Q: The target is 2-amino-4-hydroxy-6-hydroxymethyldihydropteridine pyrophosphokinase from Spirochaetia: MITAIVAVGSNIDPEENVEKTIELLKRDFPFVYASDFIRTEPDGYKDQPDFLNGAICLRTNFDRSQLELYLKDTEIKLGRVKGPIKAGPRTIDLDLVIWNGQVVHDDYRQKDYTRKPVDQLLKELNMRLADS

The starting binder is a nanobody: QVQLVESGGGLVQAGGSLRLSCAASGSLSSPNIVGWYRQAPGKQRELVAAILAGGPTDYGDFVKGRFTISRGNAKNTVYLQMNSLSVEDTAVYYCAAEYYTGTGDIKVYWGQGTQVTVSS

A model of the two together, with the target as the first chain:
Amino acid sequence: MITAIVAVGSNIDPEENVEKTIELLKRDFPFVYASDFIRTEPDGYKDQPDFLNGAICLRTNFDRSQLELYLKDTEIKLGRVKGPIKAGPRTIDLDLVIWNGQVVHDDYRQKDYTRKPVDQLLKELNMRLADS
Amino acid sequence: QVQLVESGGGLVQAGGSLRLSCAASGSLSSPNIVGWYRQAPGKQRELVAAILAGGPTDYGDFVKGRFTISRGNAKNTVYLQMNSLSVEDTAVYYCAAEYYTGTGDIKVYWGQGTQVTVSS
Repeated sequence: MITAIVAVGSNIDPEENVEKTIELLKRDFPFVYASDFIRTEPDGYKDQPDFLNGAICLRTNFDRSQLELYLKDTEIKLGRVKGPIKAGPRTIDLDLVIWNGQVVHDDYRQKDYTRKPVDQLLKELNMRLADS
Repeated sequence: QVQLVESGGGLVQAGGSLRLSCAASGSLSSPNIVGWYRQAPGKQRELVAAILAGGPTDYGDFVKGRFTISRGNAKNTVYLQMNSLSVEDTAVYYCAAEYYTGTGDIKVYWGQGTQVTVSS
């Protein structure tokens, strides 16, 4: 089994949709542990709801490609409930950030709303990232 | 390598309580996660309760405050206090000690399991 950390974001009914996402993941993976979620304001955007951002640690026997496909399918399942605009609201964003102790998404290095929840999980699990 | 032995399972009526024990051949202070999982027939194994190395505890959503994980006075023992049991809690309960192998790879040591059966 391999540990993965997934960044989570939502700005449509975010408390409910984050909860639904965690429940769905817990059905399909033997260990699922979520960070605290932080509320962030949209940058420079007019009239957008605040985001909830957090991270989820899970364990899987999937390879990386299988997990990434699962995450995209999960976004579609939750977004299909109400999605009137093509580039518009998603109920949930799920991005693989840490795979087997390695950073695989630039947002970990570039975005505080991704880095802070991930760092919380690393500390609580006493998990180290690979050196380079 | 750690060996784990569960005990305290059995038959109990709905609304009743059980306390599960997990005894390890070595210390349970070094794993990244020590916890309890359960598996009902035809279902996947699911987390019941965990103690993370950083200090927090975590519970499966179905627990709803009814169960409590704790460490024993001896460093090789972990307990699961299970209250307000319902038929849906019927499963084999497994103790697990879980280690990260330098990065994100996990080595999990399982006990043999103890049966919990809740009758209505």

Where do they meet?

A: The site spans the target's N-terminal M1 to T3, strand residues F31, Y33 and R59, helix residues E124 and L125, and nearby loops. Numbering is sequential along each chain, with no antibody scheme. Every complex here is a model, and every outcome is computed rather than measured.

Q: What do L52H and G54Y do in the binder's CDR2?

A: L52 rests against target Y33, E124 and L125, while G54 forms a backbone hydrogen bond with target E124. The variant ranks far worse than the start, which stays the current lead. No reliable pose emerges; two new rings may crowd the helix.

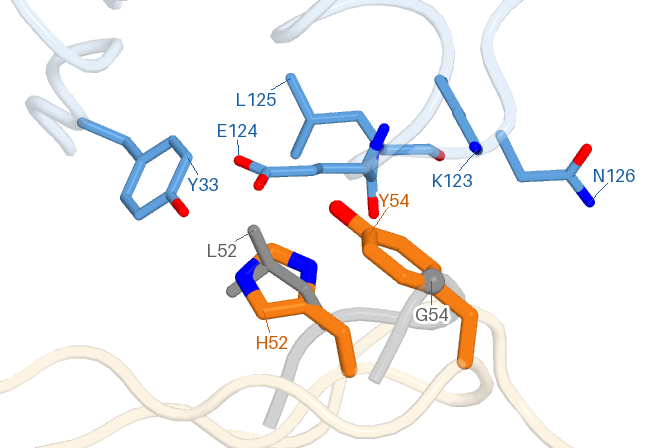
L52H and G54Y overlaid on the earlier pose near target Y33, E124 and L125, with old side chains gray, new ones orange and target residues blue. Here and below, any dashes link polar atoms that lie close in one sampled model; only those that persist from model to model count as bonds in the text.

Q: What about A53E in CDR2 with G104L in CDR3?

A: A53 grazes target E124 and N126, and the G104 backbone hydrogen-bonds to target T3. Predicted binding is greatly reduced, and the binder's placement becomes uncertain. Either larger side chain may lack room.

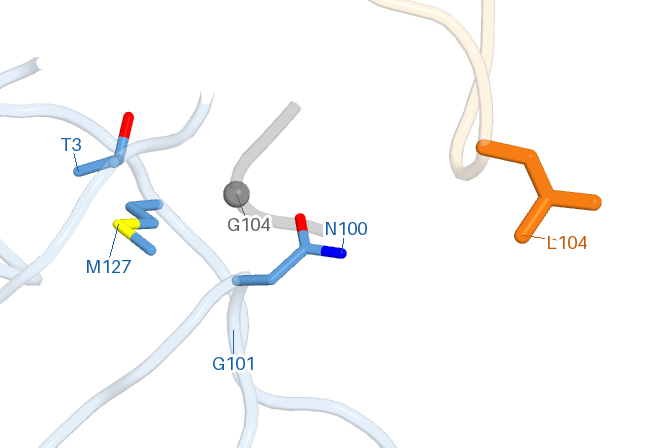
G104L overlaid on the earlier pose near target T3 and N100.

Q: How does D105P fare in CDR3?

A: D105 hydrogen-bonds through its backbone to target N100. The variant ranks better and becomes the current lead. Proline lies against target I2, and binder G104 trades its bonds to target T3 for one to N100. The loop may settle more favorably in this particular sequence.

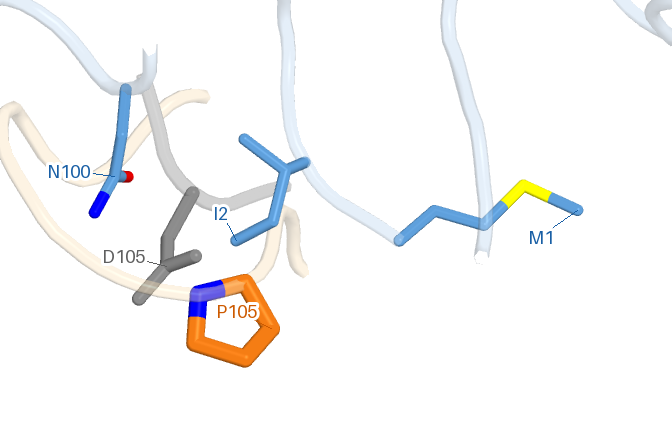
D105P beside target M1, I2 and N100.

Q: And L52K with G54H?

A: L52 still meets target Y33, E124 and L125, and G54 bonds to that glutamate's backbone. This pair scores far below the current lead, without a dependable pose. Burying a lysine or losing glycine's flexibility could each be costly.

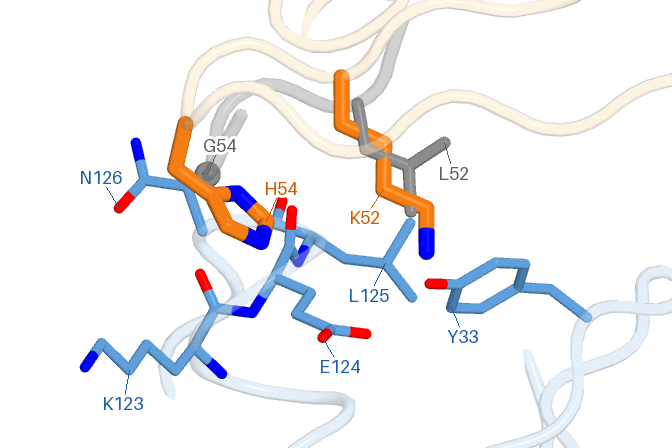
L52K and G54H overlaid on the earlier pose near target Y33, E124 and L125.

Q: What happens with A53R and, in CDR3, V108L?

A: A53 brushes target E124 to N126, and V108 just reaches target R59. The result is a much poorer predicted binder with no convincing placement. Arginine may be too large beside the helix, though the two mutations cannot be separated.

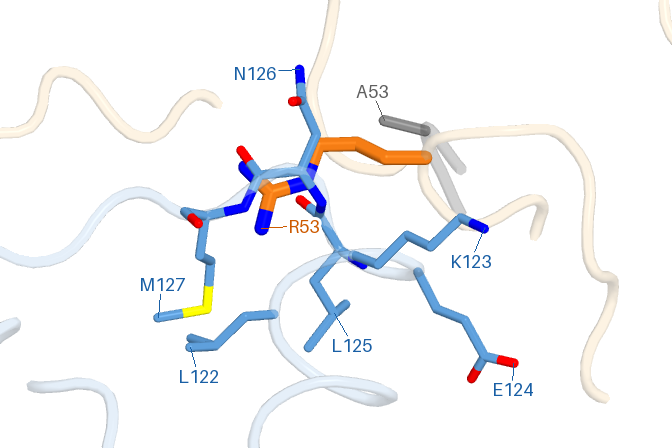
A53R overlaid on the earlier pose near target L122 to M127.

Q: What does P105I do?

A: P105 sits against target I2. Predicted binding is sharply reduced, and no trustworthy pose remains. Isoleucine is also nonpolar, so the loop's shape in this sequence may matter more than hydrophobic contact.

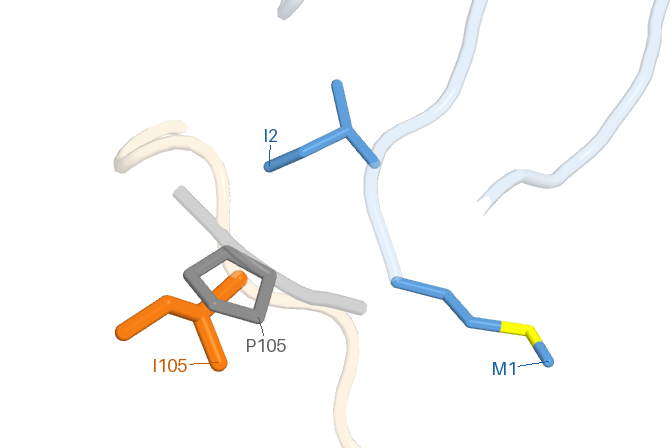
P105I overlaid on the earlier pose near target M1 and I2.

Q: How about I33V in CDR1 with I106D in CDR3?

A: I33 touches target F31 and L125. I106 lies against target M1 and R59, sharing a backbone bond with M1. Predicted binding is improved, and both mutations enter the current lead. V33 keeps only F31, while D106 retains the old contacts, reaches target I2 and hydrogen-bonds to the side chain and backbone of target T3. Binder L47 also gains target F31, though binder Y100 and G104 lose contacts. The T3 bonds plausibly help, but this round isolates neither mutation.

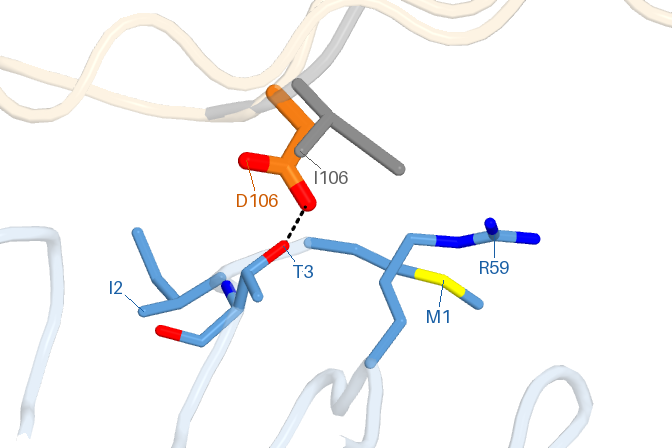
I106D among target M1, I2, T3 and R59.

Q: What comes of Y100F and G104V in CDR3?

A: Y100 rests on target T3 and M127, and G104 skims target I2 and N100. The variant ranks worse. F100 adds contact with target F31 and L125, V104 only grazes N100, and binder L47 loses F31. The extra nonpolar contact may not repay a lost hydroxyl or a stiffer loop.

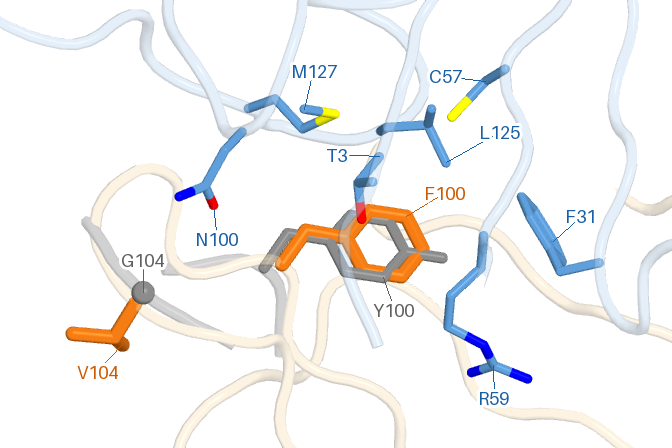
Y100F and G104V near target T3, F31, N100, L125 and M127.

Q: And G104S with P105V?

A: G104 lightly touches target I2 and N100, as P105 does target M1 and I2. Predicted binding is essentially unchanged, so the current lead stays. The S104 backbone bonds to N100, V105 remains peripheral, and binder E98 and Y100 gain packing against target R59 and L125, respectively. Proline seems dispensable in this setting.

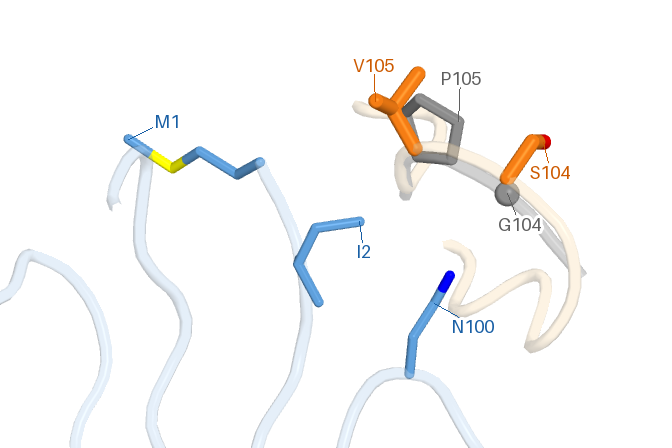
G104S and P105V beside target M1, I2 and N100.

Q: How do D106S and V108I compare?

A: D106 bonds to target M1 and T3 and touches I2 and R59, while V108 brushes R59. The pair scores below the current lead. S106 keeps only the M1 backbone bond and I108 has no lasting contact, although binder G104 and P105 gain contacts. Losing the hold on T3 may contribute.

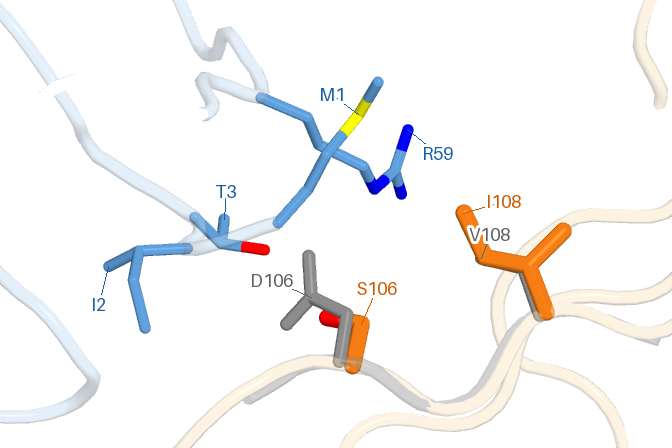
D106S and V108I near target M1, I2, T3 and R59.

Q: What about V33L alone?

A: V33 leans on target F31. Leucine gives a poorer predicted binder. It touches F31 too, so the contacts leave the difference unexplained.

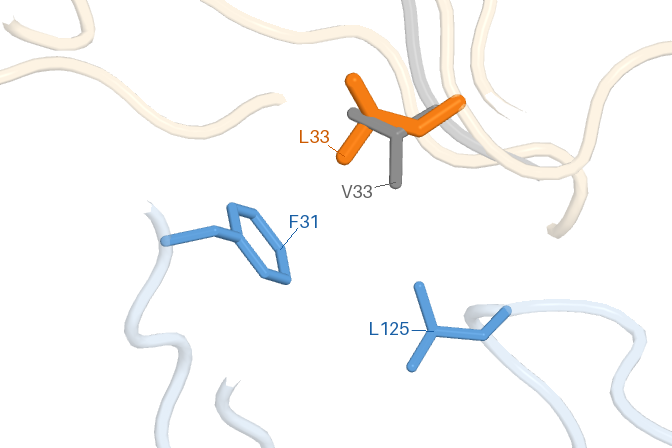
V33L beside target F31 and L125.

Q: What follows from D58E in CDR2 and E98R in CDR3?

A: D58 lies against target Y33, and E98 forms a salt bridge with target R59. The variant ranks far worse and cannot be placed reliably. Repulsion between two arginines is a likely cause, though D58E may share the blame.

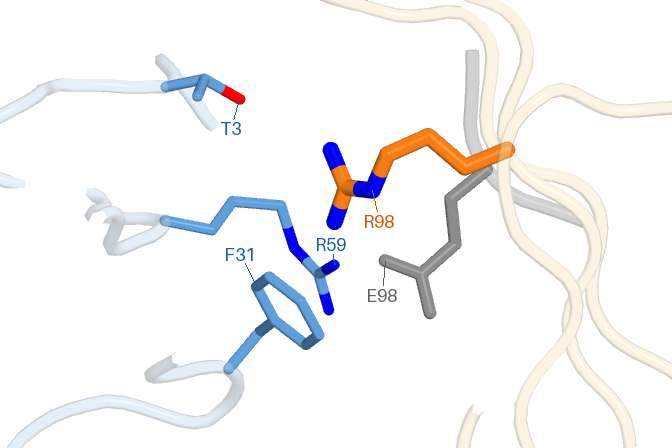
E98R overlaid on the earlier pose near target T3, F31 and R59.

Q: And Y59L in CDR2 together with D106S?

A: Binder Y59 skims target K26, while D106 engages target M1 to T3 and R59. Predicted binding is reduced. L59 makes no steady contact. S106 still bonds to M1 and the T3 side chain but loses the packing and the bond to the T3 backbone. Both rounds containing D106S rank worse, suggesting that aspartate's reach or charge matters.

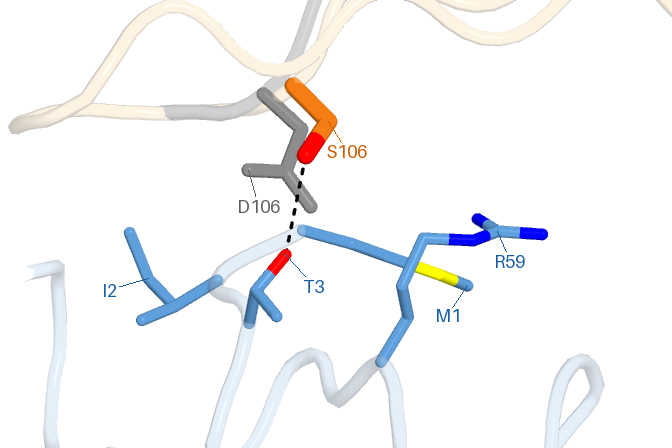
D106S among target M1, I2, T3 and R59.

Q: How does L52F with E98D turn out?

A: L52 nestles among target Y33, E124 and L125, and E98 pairs with target R59. This variant scores far below the current lead, and its pose is uncertain. Both mutations preserve the general chemistry, but phenylalanine may be too bulky or aspartate too short.

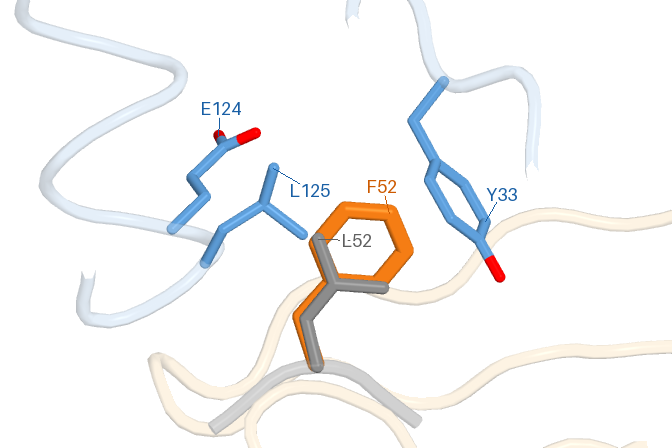
L52F near target Y33, E124 and L125.

Q: What does P105D do?

A: P105 makes only glancing contact with target M1 and I2. Predicted binding is about the same, and the current lead keeps proline. Aspartate grazes the same residues. Proline's earlier advantage apparently depends on its surroundings, perhaps fading once binder D106 holds the loop.

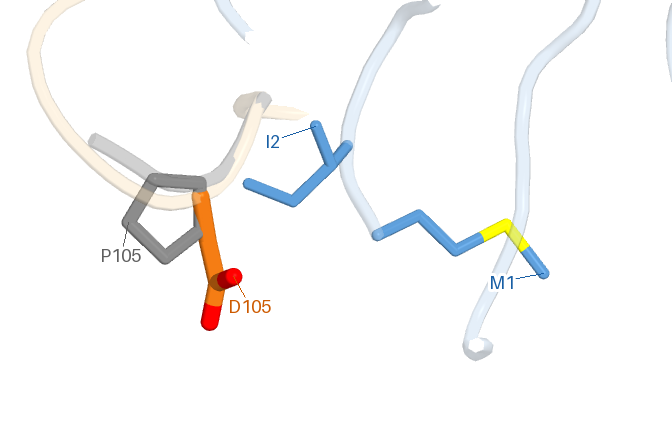
P105D beside target M1 and I2.

Q: What about V33I with K107P in CDR3?

A: V33 touches target F31, and K107 has no stable target contact. The variant ranks better and becomes the current lead. I33 regains target L125, and the backbones of binder P107 and Y99 hydrogen-bond to target R59. Binder L52 gains target F31 and binder Y100 bonds to target G101, while binder D106 loses some packing. Fuller hydrophobic contact, a loop stiffened by proline, or both could be responsible.

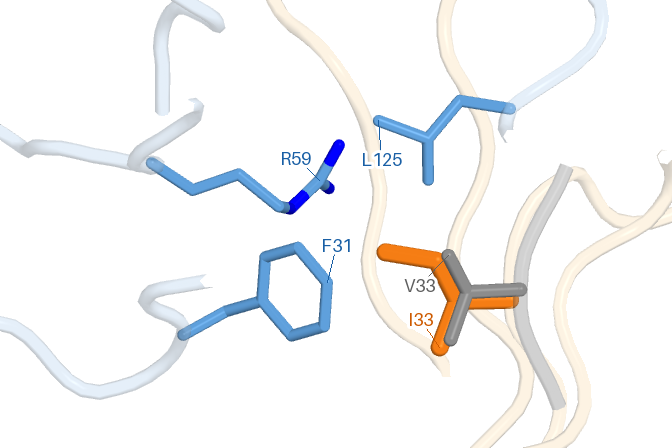
V33I near target F31, R59 and L125.

Q: And Y99E with G104A in CDR3?

A: Their backbones bond to target R59 and N100, respectively. Predicted binding is greatly reduced. E99 has no persistent contact, and A104 merely brushes N100. Binder D106 also loses its bond to the target T3 backbone, and binder P107 its bond to R59, suggesting that one or both mutations shift the loop.

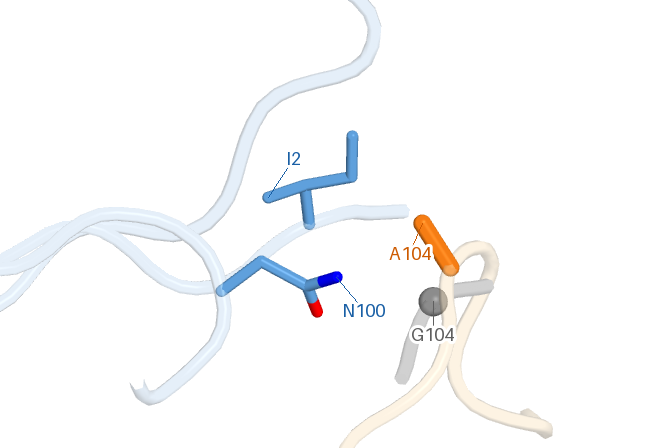
G104A beside target I2 and N100.

Q: Which design ranks highest overall?

A: The one from the V33I and K107P round, which ranks far better than the start and has a confidently modeled interface. With I33 restored, its net mutations are D105P, I106D and K107P.

Its sequence is: QVQLVESGGGLVQAGGSLRLSCAASGSLSSPNIVGWYRQAPGKQRELVAAILAGGPTDYGDFVKGRFTISRGNAKNTVYLQMNSLSVEDTAVYYCAAEYYTGTGPDPVYWGQGTQVTVSS

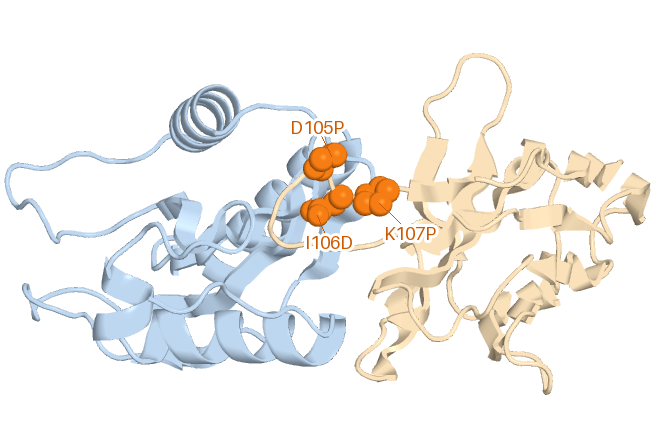
The whole final complex, with the target pale blue, the binder pale orange and side chains that differ from the start as orange spheres.

Q: What does this target want from a binder?

A: The predictions favor medium-sized aliphatic side chains, binder I33 and L52, on the nonpolar patch of target F31, Y33 and L125. They also favor well-placed acids: binder E98 opposite target R59, and binder D106 bonding to target T3. Binder Y100 supplies both packing and hydrogen bonds, while binder N32 and D61 hold the helix end and target K26, respectively.

Loop shape appears important too, since binder G54, Y99, G104 and P107 all bond through their backbones. Position 105 looks more tolerant in designs containing D106.

The predictions disfavor leucine at binder position 33, rings or charges at 52, bulk at 53, 54 and 104, a shortened or reversed charge at 98, and serine at 106. Apart from the leucine, these cautions rest on paired mutations, so each is tentative.